Side-chain replacements in an antibody Fv against a TACK group nucleotidyl transferase domain

The surface covered by this antibody Fv ran from two loops and an acidic strand, across a leucine-bearing helix, to a charged patch where two more helices met. It belonged to a polymerase nucleotidyl transferase domain-containing protein from the TACK group. All structures and binding effects here came from computer prediction, with no laboratory testing.

Target: MEDAEIIRRRLRAREEAIRRVRSFAESLRGRYAVVLVGSYARGDFNVWSDVDVVVVGDFAGNPLERLKGIDAPPGFEIIPLTPAELVERALKRDPLALEVLSTGVVVRDDFGLVERLKALGFRR

Starting binder: VH: QVQLKESGPGLVAPSQSLSITCTVSGFSLTRFSVNWVRQPPGKGLEWLGMIYRIGGTAYNSALKSRLSISKDNSKSQVFLKMNSLHTDDTARYYCARQQLGAYDYWGQGTTLTVSS VL: DIQMTQSPASLSASVGETVTITCRASGNIYDYLAWYQQKQGKSPQLLVYYASYLFDGVPSRFSGSGSGTQYSLKINSLQPEDFGSYYCQHYLKYPVTFGGGTKLEIK

Predicted complex (target, then binder):
């Protein structure tokens, strides 16, 4: 009974996080893929967890320079990757890339890259 | 213009509690997490814990029972509290801003001496 | 928990020399590694993040490399301002840990 209320609150919080990520993704001008990762994507979050978002784009410069051009909402952690970097990390079995390809919630994919990588079996 | 500044009591007796304030400017605590790191005299760096943008925390396992990290976003302040102090807690205490997992800006640190 | 073993603990070198400092992680950290410089009496400063990216303003004579469990910081053509202590740190997962440090002294 009380457990059912806790579950309902967690489902609403996860849905709100997804809505916020989708809204953020829609605000980005240019070609991007945007994937919610981390505890909100997996569903094992508490309300104190950051909203972790992988943004794939045709960035120039190093990761810190890329962040200067992204206006993220409060509570978001942005991880900016190029398409080549996502592929490279997937080949290395980097846990972040594996999350993108498994439990990640894809809200935008202008490259079609995430689906292609999943089809190639990197989610293993 | 990113700045962090630690402020604390300087000298504290054993068994008492420590409270250090990290005051930040040039960024919002809702957009960056903050970490606490200490350094005993002549020794290396030891991670104490951190506070997420949203307010969750993580702590060094060995110190977890004695540590509390909190913040006030509107005052741009992060607080470190440590109970049951020993002389081994004598160190310089730093707060640092986290970006992509690394600590890109550090405060100057504040020294705590635990002495009878 | 992942432990970081840093070597050497101290190192003497002359201006103009090239030195290498190493860190070994007790498990794969997937390049989630940073290097910090701490000059005597000062706060640490970020040099390298994600194993090989130089932080803004860090001279190109610094370079980070490595993968898996083995990582290195190389300092080419040492300058007088490079003497001090160096720390590696993994940030794959909590708890994060630092290496024990390397004190780089002028010979």
């Amino acid at each position: 009974m009380e457990d059912a209320e806790i579950i309902r609150r967690r489902l609403r919080a996860r849905e709100e996080a997804i809505r916020r990520v989708r809204s953020f993704a829609e605000s980005l001008r240019g070609r991007y893929a945007v994937v919610l990762v981390g505890s909100y994507a997996r569903g094992d979050f508490n309300v104190w967890s950051d909203v972790d978002v992988v943004v794939v784009g045709d960035f120039a410069g190093n990761p810190l320079e890329r962040l200067k051009g992204i206006d993220a909402p409060p509570g978001f952690e942005i991880i900016p990757l190029t398409p080549a970097e996502l592929v490279e990390r997937a080949l290395k079995r980097d846990p972040l890339a594996l999350e993108v390809l498994s439990t990640g919630v894809v809200v935008r994919d202008d490259f079609g890259l995430v689906e292609r990588l999943k089809a190639l079996g990197f989610r293993r | 213009q990113v700045q962090l500044k630690e402020s604390g009591p300087g000298l504290v007796a054993p068994s008492q509690s420590l409270s250090i304030t990290c005051t930040v400017s040039g960024f919002s605590l809702t957009r960056f997490s903050v970490n606490w790191v200490r350094q005993p005299p002549g020794k290396g760096l030891e991670w104490l814990g951190m506070i997420y943008r949203i307010g969750g925390t993580a702590y060094n396992s060995a110190l977890k029972s004695r540590l509390s990290i909190s913040k006030d976003n509107s005052k741009s302040q992060v607080f470190l509290k440590m109970n049951s102090l020993h002389t081994d807690d004598t160190a310089r205490y730093y707060c640092a801003r986290q970006q992509l997992g690394a600590y890109d800006y550090w405060g100057q640190g504040t020294t705590l001496t635990v002495s009878s | 928990d992942i432990q970081m073993t840093q070597s050497p603990a101290s190192l003497s070198a002359s201006v103009g020399e090239t030195v290498t400092i190493t860190c070994r992680a007790s498990g794969n950290i997937y390049d989630y590694l940073a290097w910090y410089q701490q000059k005597q009496g000062k706060s640490p400063q970020l040099l390298v993040y994600y194993a090989s990216y130089l932080f803004d303003g860090v001279p190109s004579r610094f370079s980070g490399s490595g993968s898996g469990t083995q990582y290195s910081l190389k300092i080419n053509s040492l300058q007088p301002e490079d003497f001090g202590s160096y720390y590696c740190q993994h940030y794959l997962k909590y708890p994060v840990t630092f290496g024990g440090g390397t004190k780089l002294e002028i010979k």

Binder residues carry HC (heavy chain) or LC (light chain), and unprefixed residues are the target's. Numbering is sequential along each chain. Each round modified the incumbent, the best design up to that point.

Round 1. HC R31L replaced a CDR-H1 arginine that formed a salt bridge with D71, hydrogen-bonded to the A72 backbone and lay against P74. All told, the variant was predicted to bind far more weakly. Leucine found no steady partner, and the binder shifted, losing CDR-H2 backbone bonds to W48 and D50. The site probably needed arginine's reach and hydrogen-bond donors.

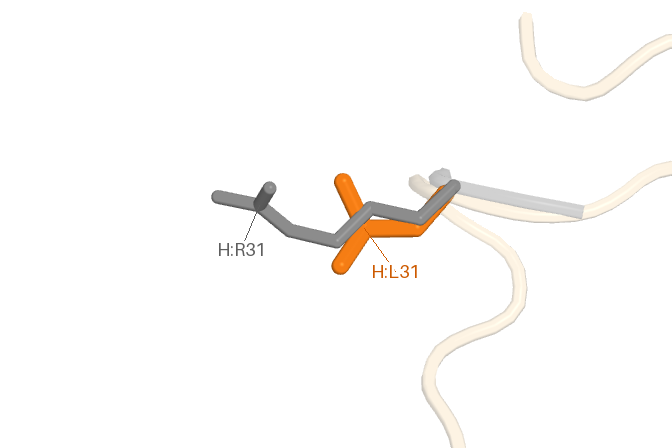
HC R31L, with no target residue drawn; close-ups show old side chains in gray, new ones in orange and target residues in blue. Throughout, dashed lines are the polar contacts of just the one model drawn; a bond that most other predictions lack is treated as absent in the text.

Round 2. LC F55W enlarged a CDR-L2 ring that rested on L64. Against the target, this form performed far worse than the incumbent in the prediction. The binder shifted, putting tryptophan against W48, while CDR-H2 lost its hold there and HC R31 lost its salt bridge. The larger ring may not have fitted beside L64.

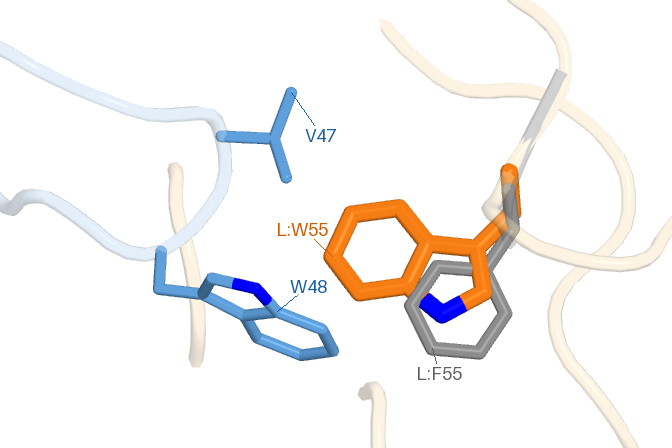
LC F55W with target V47 and W48.

Round 3. LC Y30S + LC Y49H + LC L54F changed a CDR-L1 tyrosine lying on R93, D94 and P95, a framework tyrosine gripping N62, P63 and L64, and a CDR-L2 leucine grazing N62. Put simply, the modelled binder stuck far less tightly. No reliable placement emerged. Shrinking two contact rings plausibly cost packing, though no replacement was isolated.

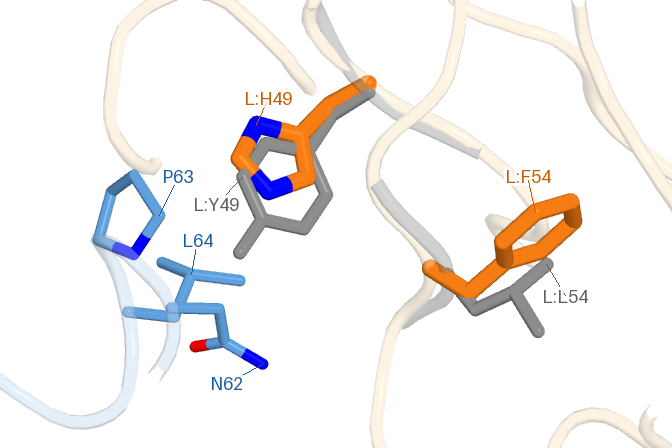
LC Y49H and LC L54F with target N62, P63 and L64.

Round 4. HC Y52L + LC Y53L + LC L54E replaced a CDR-H2 ring lying on D50, a CDR-L2 tyrosine that covered N62 and P63 and hydrogen-bonded to E85, and the leucine near N62. The variant's predicted hold was far weaker. Its position was uncertain. Leucine could not bond to E85, which may have contributed.

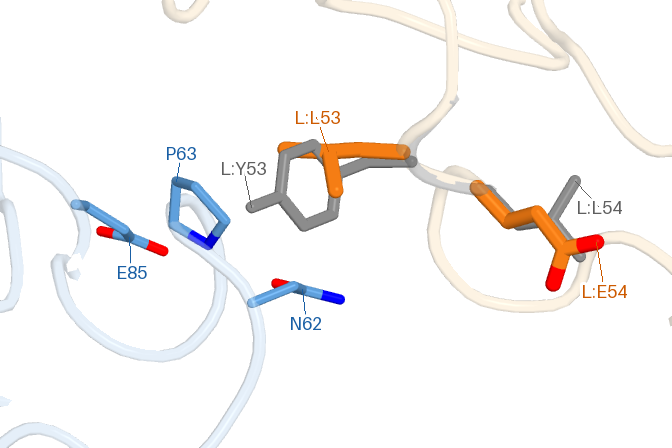
LC Y53L and LC L54E with target N62, P63 and E85.

Round 5. HC G55W + LC Y49F + LC L92N altered a CDR-H2 glycine brushing W48, the tyrosine hydrogen-bonded to N62 and the L64 backbone, and a CDR-L3 leucine skimming P95. Computed binding strength seemed far lower than the incumbent's. No dependable arrangement was found. Crowding at the glycine site and the missing tyrosine hydroxyl were both possible causes.

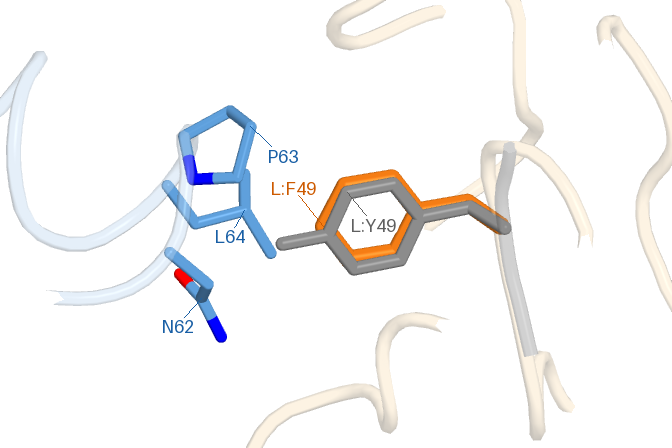
LC Y49F with target N62, P63 and L64.

Round 6. HC R53T + LC Y30K + LC Y32R replaced a CDR-H2 arginine that bridged D50 and E77 and bonded to the F76 backbone, the ring over R93 to P95, and a CDR-L1 tyrosine hydrogen-bonded to R89 and D94. All told, predicted binding was far weaker. The model could not settle on a placement. Plausibly, the trio removed positive charge from an acidic site while adding it near target arginines.

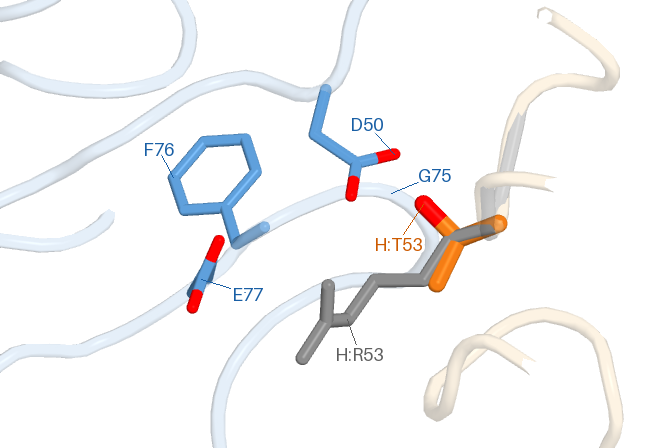
HC R53T with target D50, G75, F76 and E77.

Round 7. HC Y52F + HC R53K + LC Y53R changed both CDR-H2 side chains discussed above at D50, along with the tyrosine bonded to E85. Against the target, this form was computed to perform far worse. Its orientation was unresolved. Lysine kept the charge but lacked arginine's forked head for bonding several partners, one possible explanation among three replacements.

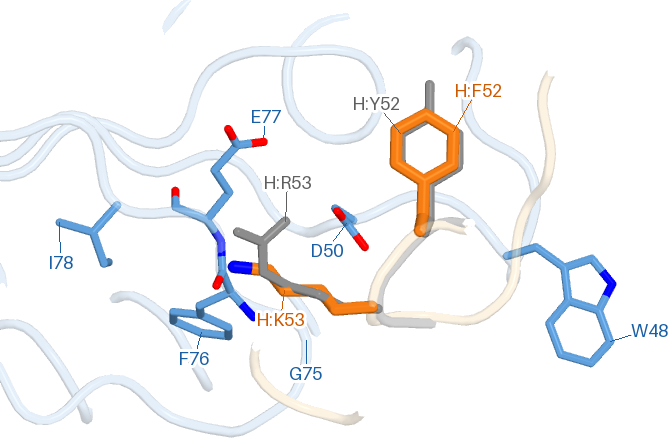
HC R53K and HC Y52F with target W48, D50, F76 and E77.

Round 8. HC I54Q + HC G55L + LC Y30E replaced a CDR-H2 isoleucine nestled against W48, S49, D50 and G75, the neighbouring glycine, and the ring over R93 to P95. Put simply, the binder was expected to stick far less tightly. No trustworthy complex resulted. A more polar, bulkier CDR-H2 tip may have fitted poorly, or glutamate may have repelled D94.

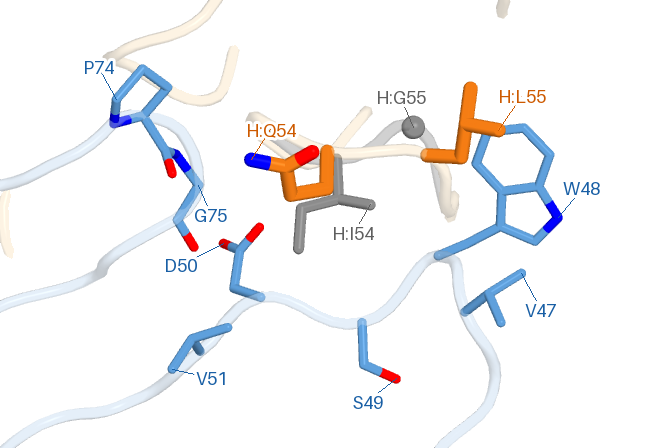
HC I54Q and HC G55L with target W48, S49, D50 and G75.

Round 9. LC Y32H replaced the tyrosine that lay against D94 and hydrogen-bonded to it and R89. In this variant, the binder's predicted hold was stronger, and it became the incumbent. Histidine only grazed those two residues, and HC Q99 in CDR-H3 lost contact with L67, so the contacts did not explain the gain.

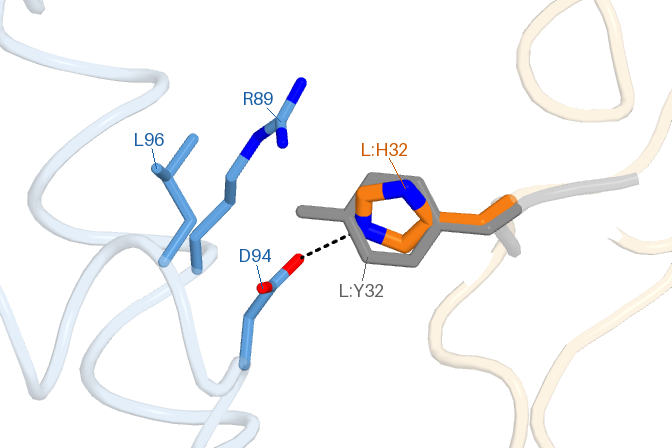
LC Y32H with target R89, D94 and L96.

Round 10. LC Y49S + LC Y53R + LC F55D removed three rings that covered N62 to L64, one also reaching E85. Modelled binding strength seemed far lower than the incumbent's. The binder sat differently, with arginine pairing with E16 and the other two finding no steady partner. Polar side chains probably made a poor cover for P63 and L64.

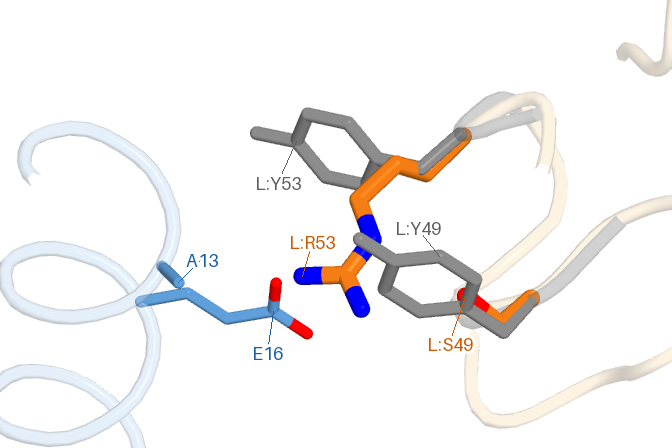
LC Y53R and LC Y49S with target A13 and E16.

Round 11. HC A58V + HC A102V + LC H32Y enlarged two alanines, in CDR-H2 and CDR-H3, that had no steady target contact, and reverted the histidine grazing R89 and D94. All told, the variant was predicted to bind more strongly, and it became the incumbent. Tyrosine recovered its hydrogen bonds, HC V102 brushed L64, and HC V58 still lacked a partner. HC Q99 regained L67 and HC L100 added I79 and P80, although LC Y49 lost its bond to N62. Better seating of CDR-H3 was a plausible reason, but neither valine could be credited alone.

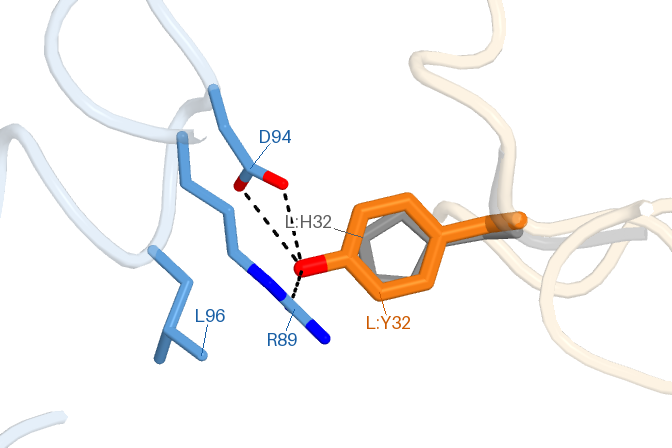
LC H32Y with target R89, D94 and L96.

Round 12. HC Y52K + LC Y30I + LC L92M replaced the ring on D50, the ring over R93 to P95, and the leucine skimming P95. Against the target, this form was predicted to perform about on a par with the incumbent, which stayed. Lysine only brushed W48 and D50, isoleucine lay against K92 and D94, and methionine settled onto P95. CDR-H2 lost two backbone bonds to D50, so gains and losses may have cancelled.

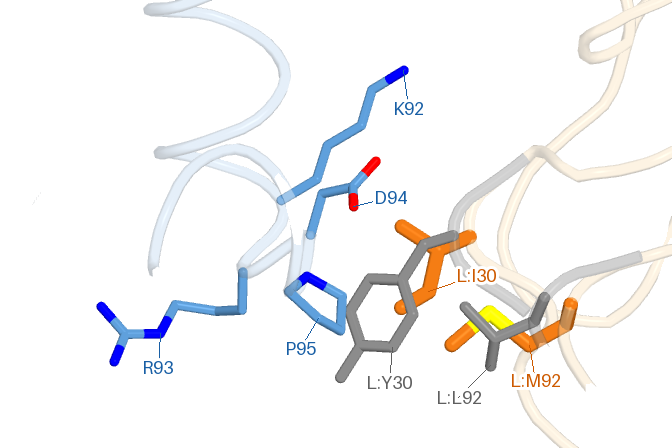
LC Y30I and LC L92M with target K92, R93, D94 and P95.

Round 13. HC V102E put an acid in place of the valine brushing L64. Put simply, the modelled binder stuck far less tightly. It had no convincing placement. Burying a charge beside a leucine was probably costly.

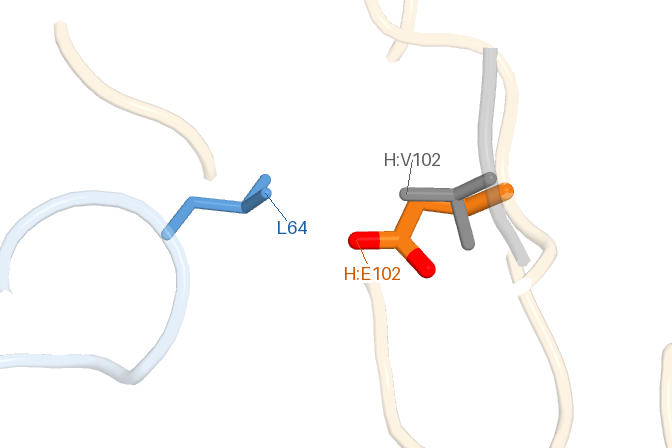
HC V102E with target L64.

Round 14. HC T30E + LC Y50N + LC Y53T changed a CDR-H1 threonine whose backbone bonded to G75, a CDR-L2 tyrosine bonded to R89 and D94, and the tyrosine reaching E85. The variant's computed hold was far weaker. It docked differently, and no new residue made steady contact. Asparagine and threonine were perhaps too short to stand in for the rings.

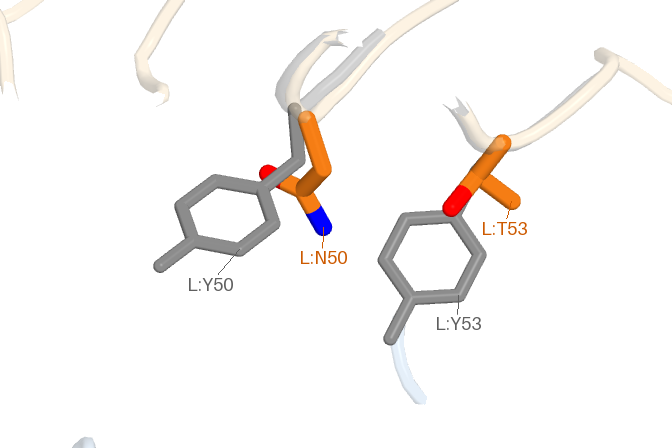
LC Y53T and LC Y50N, with no target residue drawn.

Round 15. LC Y32K replaced the tyrosine bonded to R89 and D94. Predicted binding strength seemed far lower than the incumbent's. Lysine formed a salt bridge with D94 but sat close to the positive R89, and CDR-H2 lost backbone bonds to W48 and D50. Repulsion likely outweighed the new pairing, a problem that tyrosine and a mostly neutral histidine would avoid.

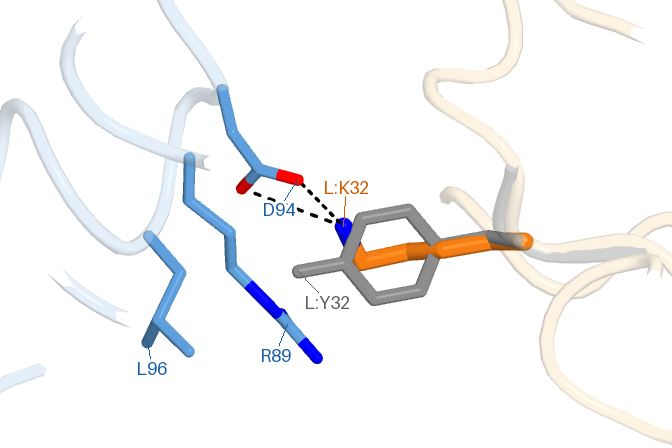
LC Y32K with target R89, D94 and L96.

Round 16. HC V102I added one carbon to the valine brushing L64. All told, the variant was expected to bind much as before, and the incumbent stayed. Isoleucine pressed more fully against L64, suggesting that the site had room for it but little more to offer.

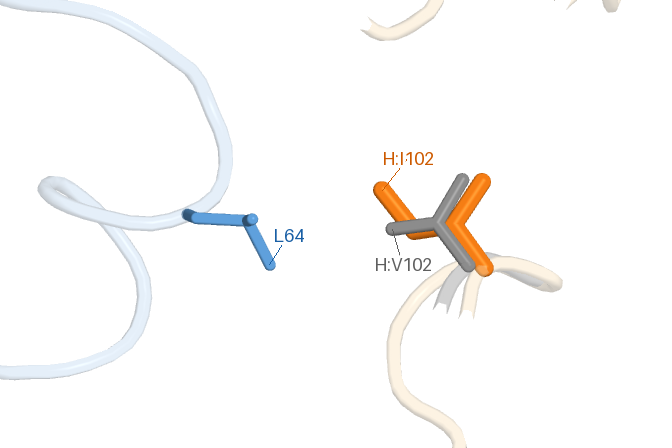
HC V102I with target L64.

Round 17. HC I54W replaced the isoleucine tucked against W48, S49, D50 and G75. Against the target, this form performed far worse in the model. The binder shifted and tryptophan landed on I78, while HC G56 lost its backbone bond to W48 and HC Q99 left L67. The ring was probably too large for the original niche.

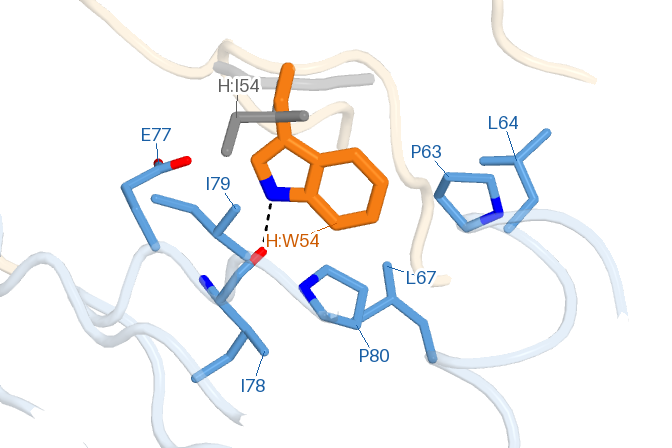
HC I54W with target E77, I78, I79 and P80.

The best design overall came from round 11. Because LC Y32 had been restored, it differed from the start only by HC A58V + HC A102V. It was predicted to bind far better than the start, with a confidently modelled interface.

Final binder: VH: QVQLKESGPGLVAPSQSLSITCTVSGFSLTRFSVNWVRQPPGKGLEWLGMIYRIGGTVYNSALKSRLSISKDNSKSQVFLKMNSLHTDDTARYYCARQQLGVYDYWGQGTTLTVSS VL: DIQMTQSPASLSASVGETVTITCRASGNIYDYLAWYQQKQGKSPQLLVYYASYLFDGVPSRFSGSGSGTQYSLKINSLQPEDFGSYYCQHYLKYPVTFGGGTKLEIK

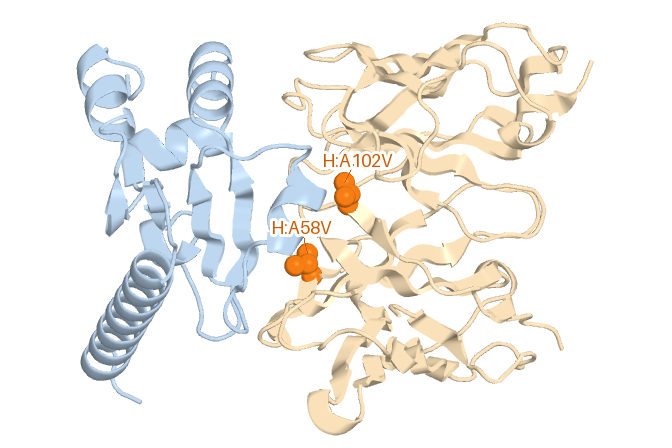
The final complex, with the target in pale blue, the binder in pale orange and side chains that differ from the start as orange spheres.

On the heavy-chain side, the predictions favored arginine at HC 31, against A72 and P74, and a compact hydrophobic residue at HC 54 beside W48. HC R53 paired with D50 and E77, though it was never varied alone. The backbone bond from HC G56 to W48 was worth watching, since it disappeared in several variants predicted to be much weaker.

In the middle, the predictions favored a largely nonpolar cover for P63, L64 and L67, supplied by HC Q99, HC L100, valine or isoleucine at HC 102, and the rings of LC Y49, LC Y53 and LC F55. At R89 and D94, they favored neutral hydrogen-bonding rings, with tyrosine at LC 50 and tyrosine or histidine at LC 32. HC 52, LC 30 and LC 92 tolerated one joint replacement. The choices to avoid, on these predictions, were leucine at HC 31, tryptophan at HC 54 or LC 55, an acid at HC 102, lysine at LC 32, and removing several CDR-L2 rings at once.